Researcher: The target is a Fic/DOC family protein from Gammaproteobacteria: MLKPDFISGRVQYFRHLHWVLFQDVYEWAGKYRDIDISKGDSRFCHCSFIERELIQQLKRIPTLNQCVNRDAFIHLIADIFCEINIIHPFREGEGEGEGNGRATRFFFEELVFVAGYELDWPEISKEKWIEANVHGYHGDLSLLESIFDMAIS

The starting minibinder is: MKKKITEEAIERALDRAIRQLEDDDSSFAAAYPDTGDEDALDRAVERLRAFRRAFFYAARELQ

Computed backbone of the complex, before any changes:
Amino acid sequence: MLKPDFISGRVQYFRHLHWVLFQDVYEWAGKYRDIDISKGDSRFCHCSFIERELIQQLKRIPTLNQCVNRDAFIHLIADIFCEINIIHPFREGEGEGEGNGRATRFFFEELVFVAGYELDWPEISKEKWIEANVHGYHGDLSLLESIFDMAIS
Amino acid sequence: MKKKITEEAIERALDRAIRQLEDDDSSFAAAYPDTGDEDALDRAVERLRAFRRAFFYAARELQ
Repeated sequence: MLKPDFISGRVQYFRHLHWVLFQDVYEWAGKYRDIDISKGDSRFCHCSFIERELIQQLKRIPTLNQCVNRDAFIHLIADIFCEINIIHPFREGEGEGEGNGRATRFFFEELVFVAGYELDWPEISKEKWIEANVHGYHGDLSLLESIFDMAIS
Repeated sequence: MKKKITEEAIERALDRAIRQLEDDDSSFAAAYPDTGDEDALDRAVERLRAFRRAFFYAARELQ
């Protein structure tokens, strides 16, 4: 069993979460994609770089314990969340993609809980969620930070 | 202020996660995939419950 303080640097834990969620519905559950994908105008990480990039982001997680205040914590969480969304490690099912976002949200619920907060995702529209992530893709974290600010107590 | 991990907090977090996974009509996440396997969601719920419970209780022990 992975200890909570070691999950921040372990890509295998993140992949396993995807497998836990989707092993009965996707044959690729827990496996990195081997094709390049995009959503709208957002191109995601080249598939050959997924693990390298994911490791780099997950190594940032221990610094959550060094945040000087809640606003700094929210900024860091939103930034790491955004970077993982840009990596987009897994294949998507037919129709709209769901597995990457769902795995990432559940992963961050666990991280925030261990950090001593609780995360309860707000009632917001799918369109607002997509807008926040597209803005993050282009370097503007303000909408994602607003969502995390509403969600974290 | 950083909260202490209590059994009550763990159970709240588990219930929230399960509700989110089961929610098919109001969330900004789409419904759990429908592949014709009518038991797939229930099995995912049970796996997630066990997985997250083990994680949260381990975190509590490290406090």

Modeller: All structures and binding effects here come from computation, not measurement.

Researcher: Would I5L with F55M likely compromise the binder's hold?

Modeller: Yes, it likely would. In the binder's opening loop, Leu5 meets target Phe113 as isoleucine does. In helix 3, Met55 keeps target Ile7, Tyr13 and Glu110 but loses Pro4 and Val114. This mutant cannot separate the edits' effects, and the starting design remains our reference.

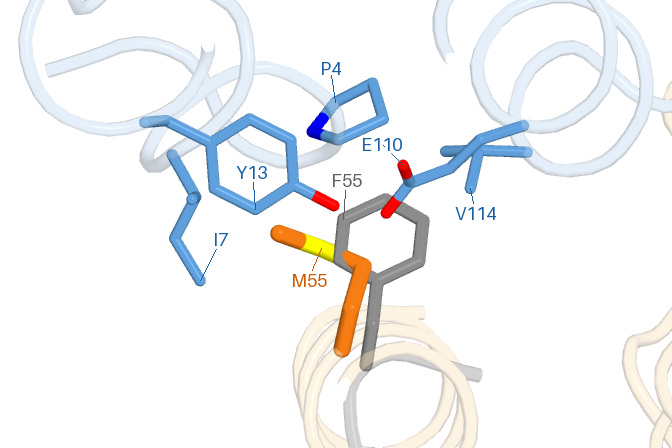
F55M near target Pro4, Ile7, Tyr13, Glu110 and Val114, with the old side chain gray, the new one orange and target residues blue. Only one of the repeated predictions is pictured each time, with dashes for its possible hydrogen bonds; only those that persist from model to model count as bonds in the text.

Researcher: What is the expected binding outcome of K2L?

Modeller: Probably diminished binding. This loop position trades contact with target Gly116 for Ala115, and binder Arg52 leaves target Phe106. Lysine may suit the chain's end better than a greasy side chain.

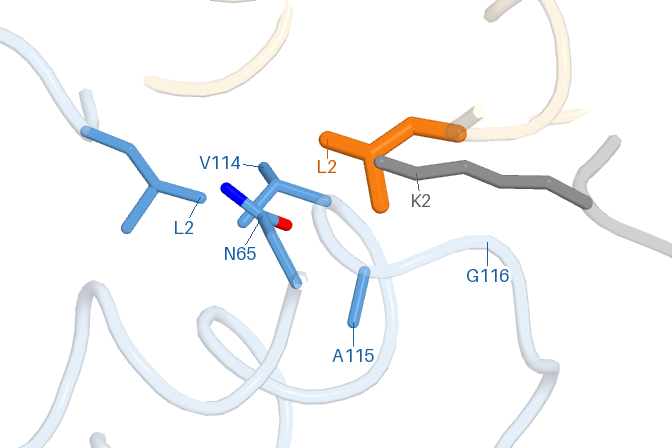
K2L near target Ala115 and Gly116, with the old binder laid onto the new pose.

Researcher: If T35N and F51L were the only differences from the reference, would binding remain the same?

Modeller: Yes, roughly, by prediction, so neither is adopted. Binder Asn35 in helix 2 stays against target Val25 and adds a hydrogen bond to Asp24's backbone. Leu51 in helix 3 covers target Tyr13, His16, Leu17 and Val20 as phenylalanine does, suggesting that this patch needs no aromatic ring.

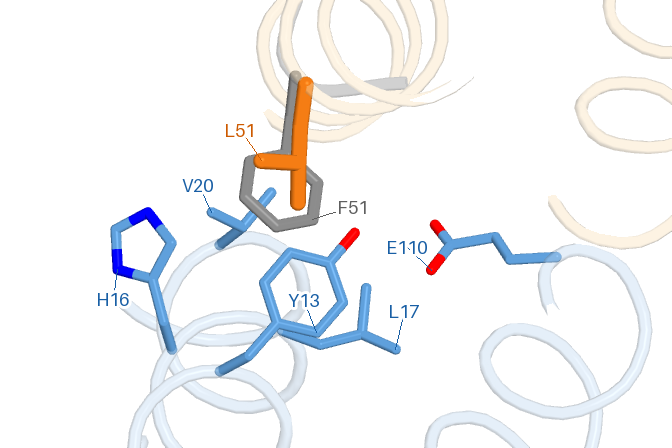
F51L beside target Tyr13, His16, Leu17 and Val20.

Researcher: Would I5Y with A30N likely loosen the hold?

Modeller: Yes, probably. Binder Tyr5 keeps target Phe113 and also reaches Val114, hydrogen bonding to its backbone. Asn30 in helix 2 retains target Glu98 and Arg102 and adds a hydrogen bond to Lys126. These gains do not explain the decline.

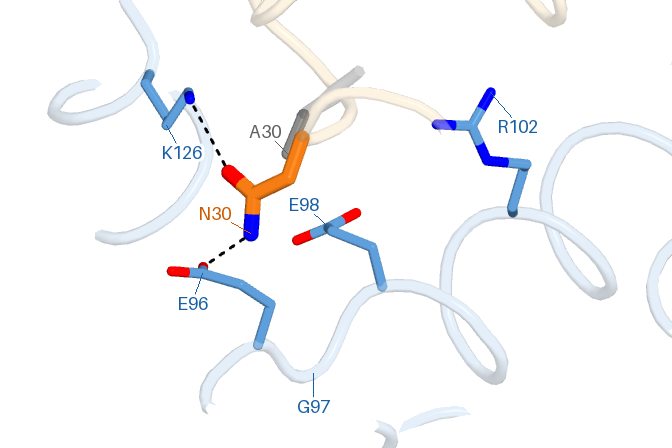
A30N near target Glu98, Arg102 and Lys126.

Researcher: What should we expect from T35F?

Modeller: Probably greatly diminished binding. Binder Thr35 rests against target Val25, while the mutant has no reliable bound arrangement. Since the compact asparagine is tolerated in its paired mutant, the ring may simply be too bulky.

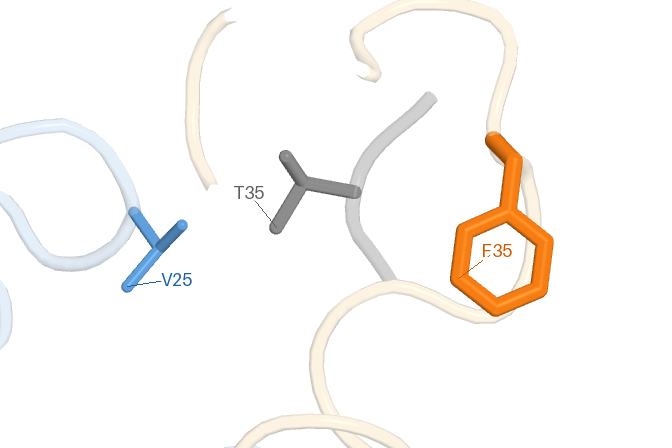
T35F beside target Val25, with the mutant laid onto the earlier design's pose.

Researcher: With only Y32H, would binding remain the same?

Modeller: No, it is predicted to fall sharply, and the binder cannot be placed with confidence. Its Tyr32 in helix 2 lies against target Phe22 and Val25 and hydrogen bonds to Leu21's backbone. The shorter, more polar histidine probably cannot do both jobs.

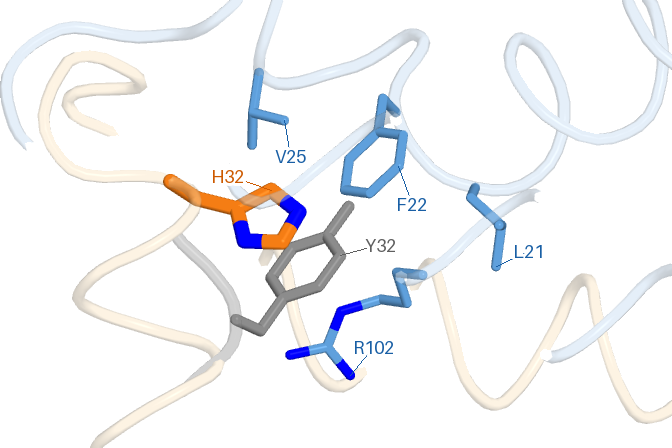
Y32H near target Leu21, Phe22 and Val25, with the mutant laid onto the earlier design's pose.

Researcher: Would L21W likely compromise the hold?

Modeller: Yes, it likely would. Binder Leu21 in helix 1 nestles among the target's Leu21, Arg102 and Phe106. Tryptophan keeps only Phe106, which binder Ala17 and Gln20 no longer touch. Its large ring may push the helix away.

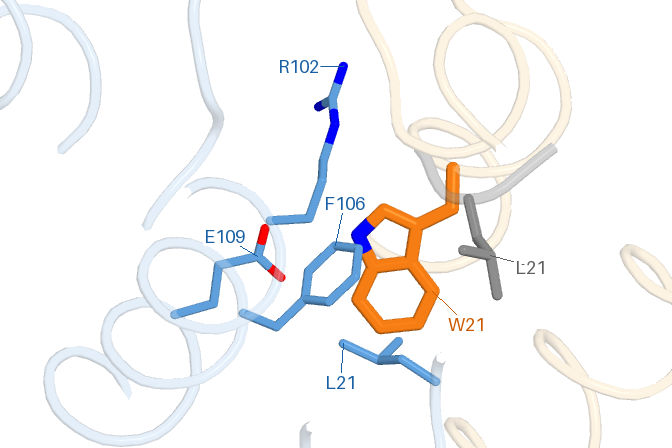
L21W near target Leu21, Arg102 and Phe106.

Researcher: What is the expected outcome of A29E with F56H?

Modeller: Probably much weaker binding, with no dependable model of the complex. Binder Ala29 in helix 2 only grazes target Arg102 and Arg105, while Phe56 in helix 3 sits against target Glu110 and Phe113. Histidine may weaken that packing, or glutamate may fit poorly despite the nearby arginines.

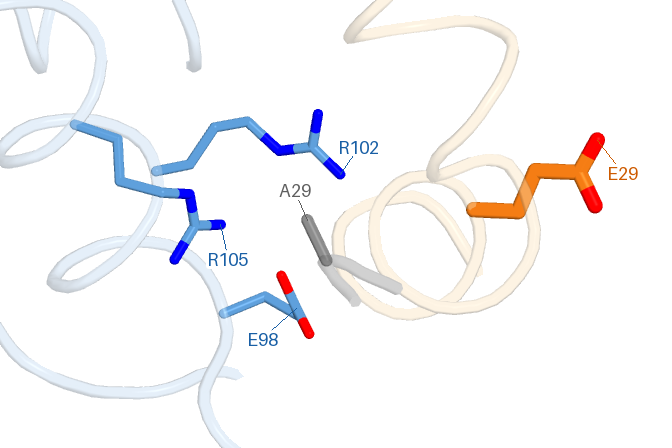
A29E near target Glu98, Arg102 and Arg105, with the mutant laid onto the earlier design's pose.

Researcher: With R52N and F55Y together, would binding stay the same?

Modeller: No, a large drop is predicted, and the mutant's placement is uncertain. In helix 3, binder Arg52 forms salt bridges with target Glu109 and Glu110 and hydrogen bonds to Phe106's backbone. Asparagine lacks its charge and reach. Tyr55 also brings a hydroxyl to a largely hydrophobic patch, so either edit could be responsible.

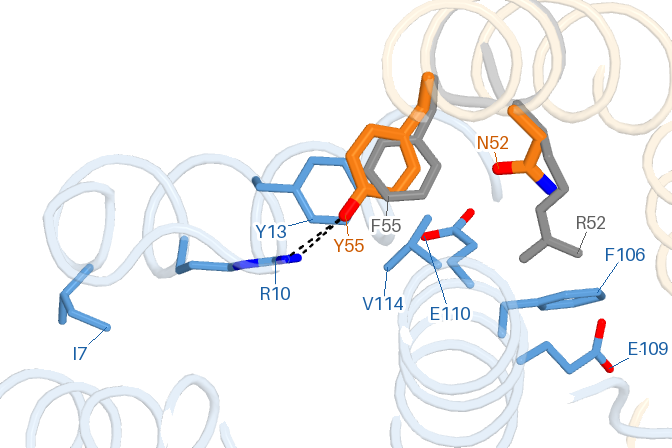
R52N and F55Y near target Ile7, Tyr13, Phe106, Glu109, Glu110 and Val114.

Researcher: Would K3E likely weaken the hold?

Modeller: Yes, probably. Binder Lys3 makes a backbone-to-backbone hydrogen bond with target Gly116, whereas Glu3 has no lasting contact. Repulsion from the nearby acidic target surface might shift the loop, letting a side-chain edit break a backbone bond.

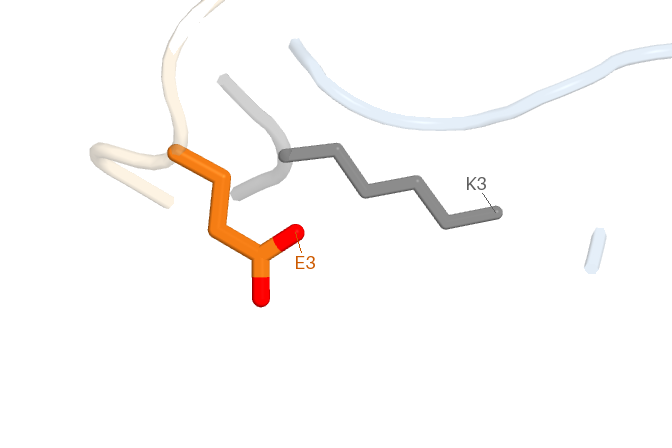
K3E, with the old binder laid onto the new pose and no target residue close enough to draw.

Researcher: What is the expected binding outcome of F55M alone?

Modeller: Probably about unchanged, and the reference stays. Binder Met55 retains only target Glu110, while binder Lys3 and Ser27 gain hydrogen bonds to the backbones of target Ser153 and Ile124, perhaps compensating. The earlier decline therefore seems to come from I5L or the combination.

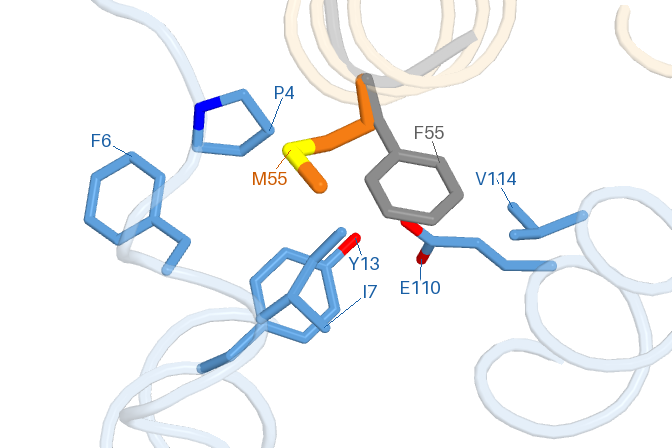
F55M near target Pro4, Ile7, Tyr13, Glu110 and Val114.

Researcher: If R47I were the only difference, would binding remain the same?

Modeller: No, it would probably decrease steeply, leaving no trustworthy pose. Binder Arg47 in helix 3 lies along target Val20 and Gln23, hydrogen bonds to Val20's backbone and forms a salt bridge with Asp24. Isoleucine can supply neither polar interaction.

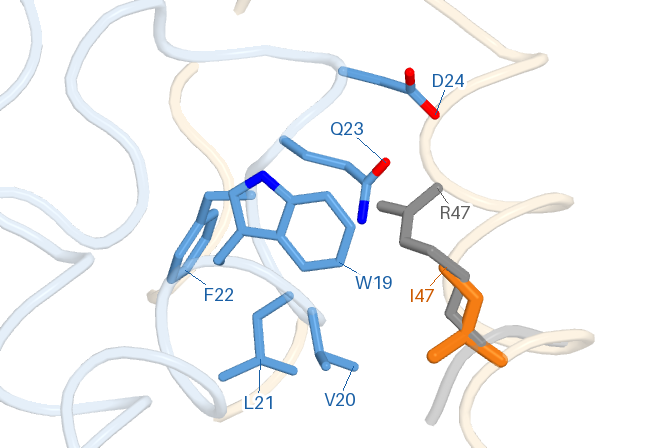
R47I near target Val20, Gln23 and Asp24, with the mutant laid onto the earlier design's pose.

Researcher: Would R43Q likely compromise the hold?

Modeller: Yes, likely severely, and the complex cannot be modelled confidently. Binder Arg43, a turn before Arg47, also pairs with target Asp24. Glutamine is polar but neutral, which suggests that the charge matters.

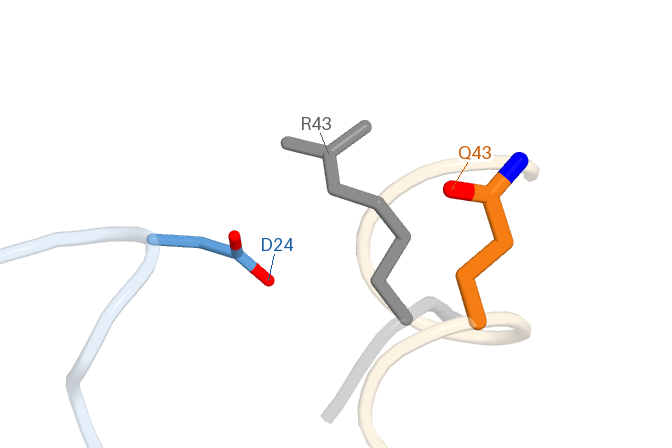
R43Q beside target Asp24.

Researcher: What is the expected binding outcome of A13R?

Modeller: Probably improved binding, and this mutant becomes the reference. Binder Ala13 in helix 1 touches only target Phe113. Arginine keeps that contact, adds salt bridges with target Glu118 and Asp120, and hydrogen bonds to Leu119's backbone. Its length and charge seem to suit this acidic loop, even though binder Arg16 loses its bridge to Glu118.

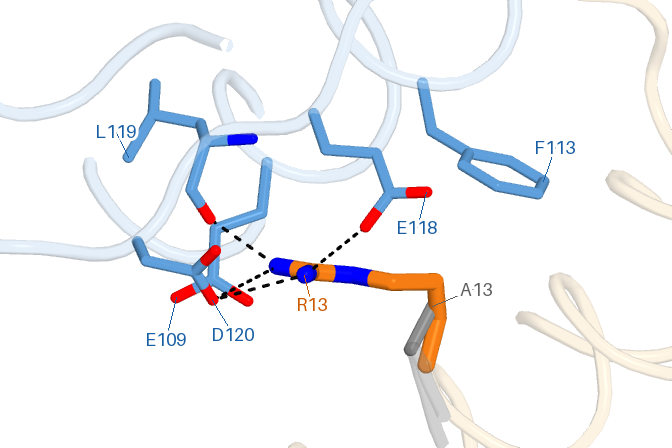
A13R near target Glu109, Phe113, Glu118, Leu119 and Asp120.

Researcher: If R16L and P33D were added, would binding remain the same?

Modeller: No, it is predicted to increase, so both join A13R in the reference. Binder Leu16 in helix 1 gives up a salt bridge with target Asp120 and only brushes it. Asp33 in helix 2 loses proline's contacts with target Phe22, Val25 and Tyr26. Elsewhere, binder Ile5, Ala17 and Leu21 gain target Val114, Phe106 and Arg102 respectively, though other contacts go. The binder may settle differently, but the contacts give no clear explanation, and neither edit can be credited alone.

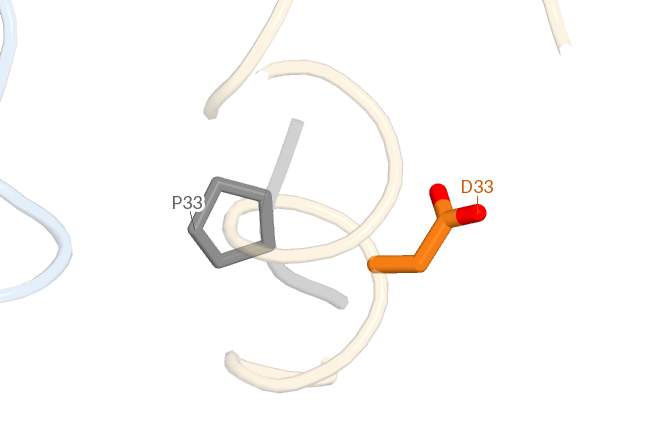
P33D, with the old binder laid onto the new pose and no target residue close enough to draw.

Researcher: Would Q20R likely compromise the hold?

Modeller: Yes, it likely would. Binder Gln20 in helix 1 has no stable contact in this reference, and arginine gains a salt bridge with target Glu109. However, the contacts just gained by binder Ile5, Ala17 and Leu21 disappear. The bridge may come at the cost of the helix's fit.

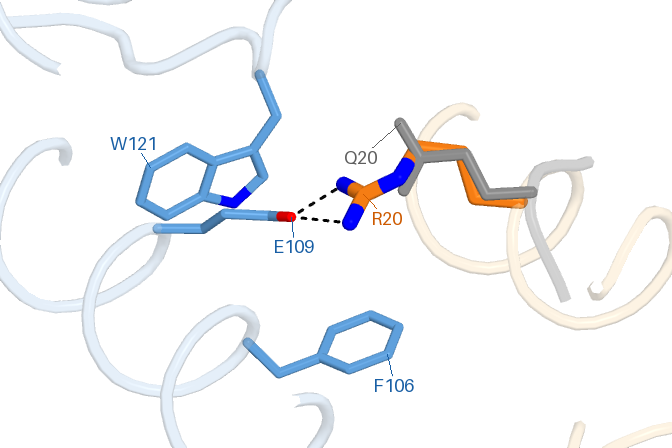
Q20R near target Phe106, Glu109 and Trp121.

Researcher: What is the expected binding outcome of Y32E?

Modeller: Probably diminished binding. Binder Tyr32 here touches target Asp24 and Val25 and still hydrogen bonds to Leu21's backbone, while glutamate holds no contact. As with histidine, tyrosine's reach and ring seem to be missed, and Asp24 may also repel the new charge.

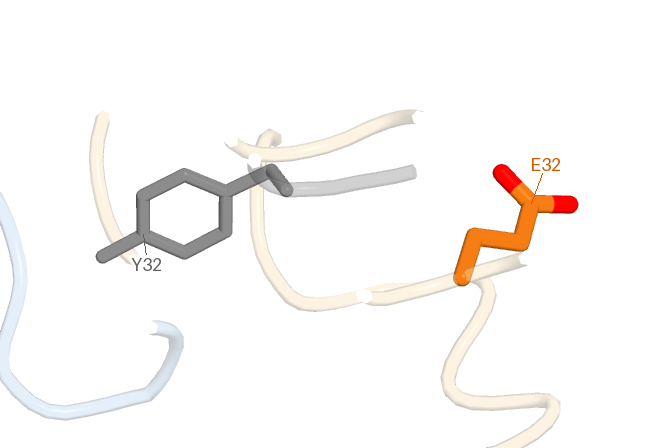
Y32E, with the old binder laid onto the new pose and no target residue close enough to draw.

Researcher: Which design is best overall?

Modeller: The one carrying A13R, R16L and P33D, which has a confidently modelled interface and is predicted to bind better than the start: MKKKITEEAIERRLDLAIRQLEDDDSSFAAAYDDTGDEDALDRAVERLRAFRRAFFYAARELQ

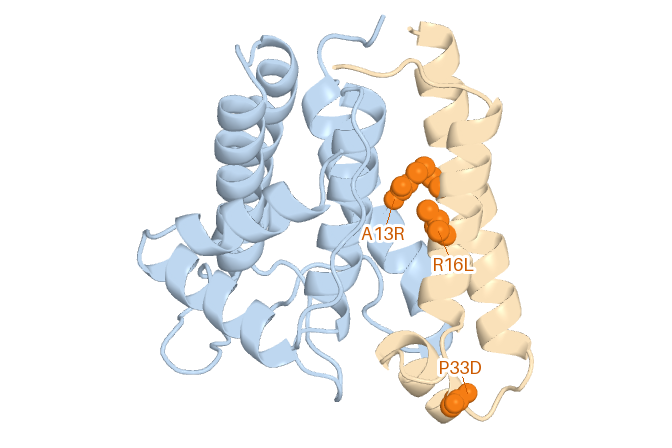
The whole final complex, with the target pale blue, the binder pale orange and the side chains changed by A13R, R16L and P33D as orange spheres.

Researcher: What does this target want from a binder?

Modeller: The predictions favor well-placed positive charges around hydrophobic packing. Binder Arg43 and Arg47 serve target Asp24, Arg13 reaches Glu109, Glu118 and Asp120, and Arg52 pairs with Glu109 and Glu110, though its role is never tested alone.

They also favor tyrosine at binder position 32, leucine at 21 against target Phe106, a compact residue at 35 and lysines at 2 and 3. Binder Ile5 and Phe56 cover target Phe113, and mutants altering them are predicted to bind more weakly, though each carries another edit. Positions 51 and 55 appear to accept leucine and methionine respectively.

The predictions argue against large rings at 21 or 35, acids at 3 or 32, and removing the charges that face target Asp24. As Q20R illustrates, an added salt bridge need not help when the surrounding packing suffers.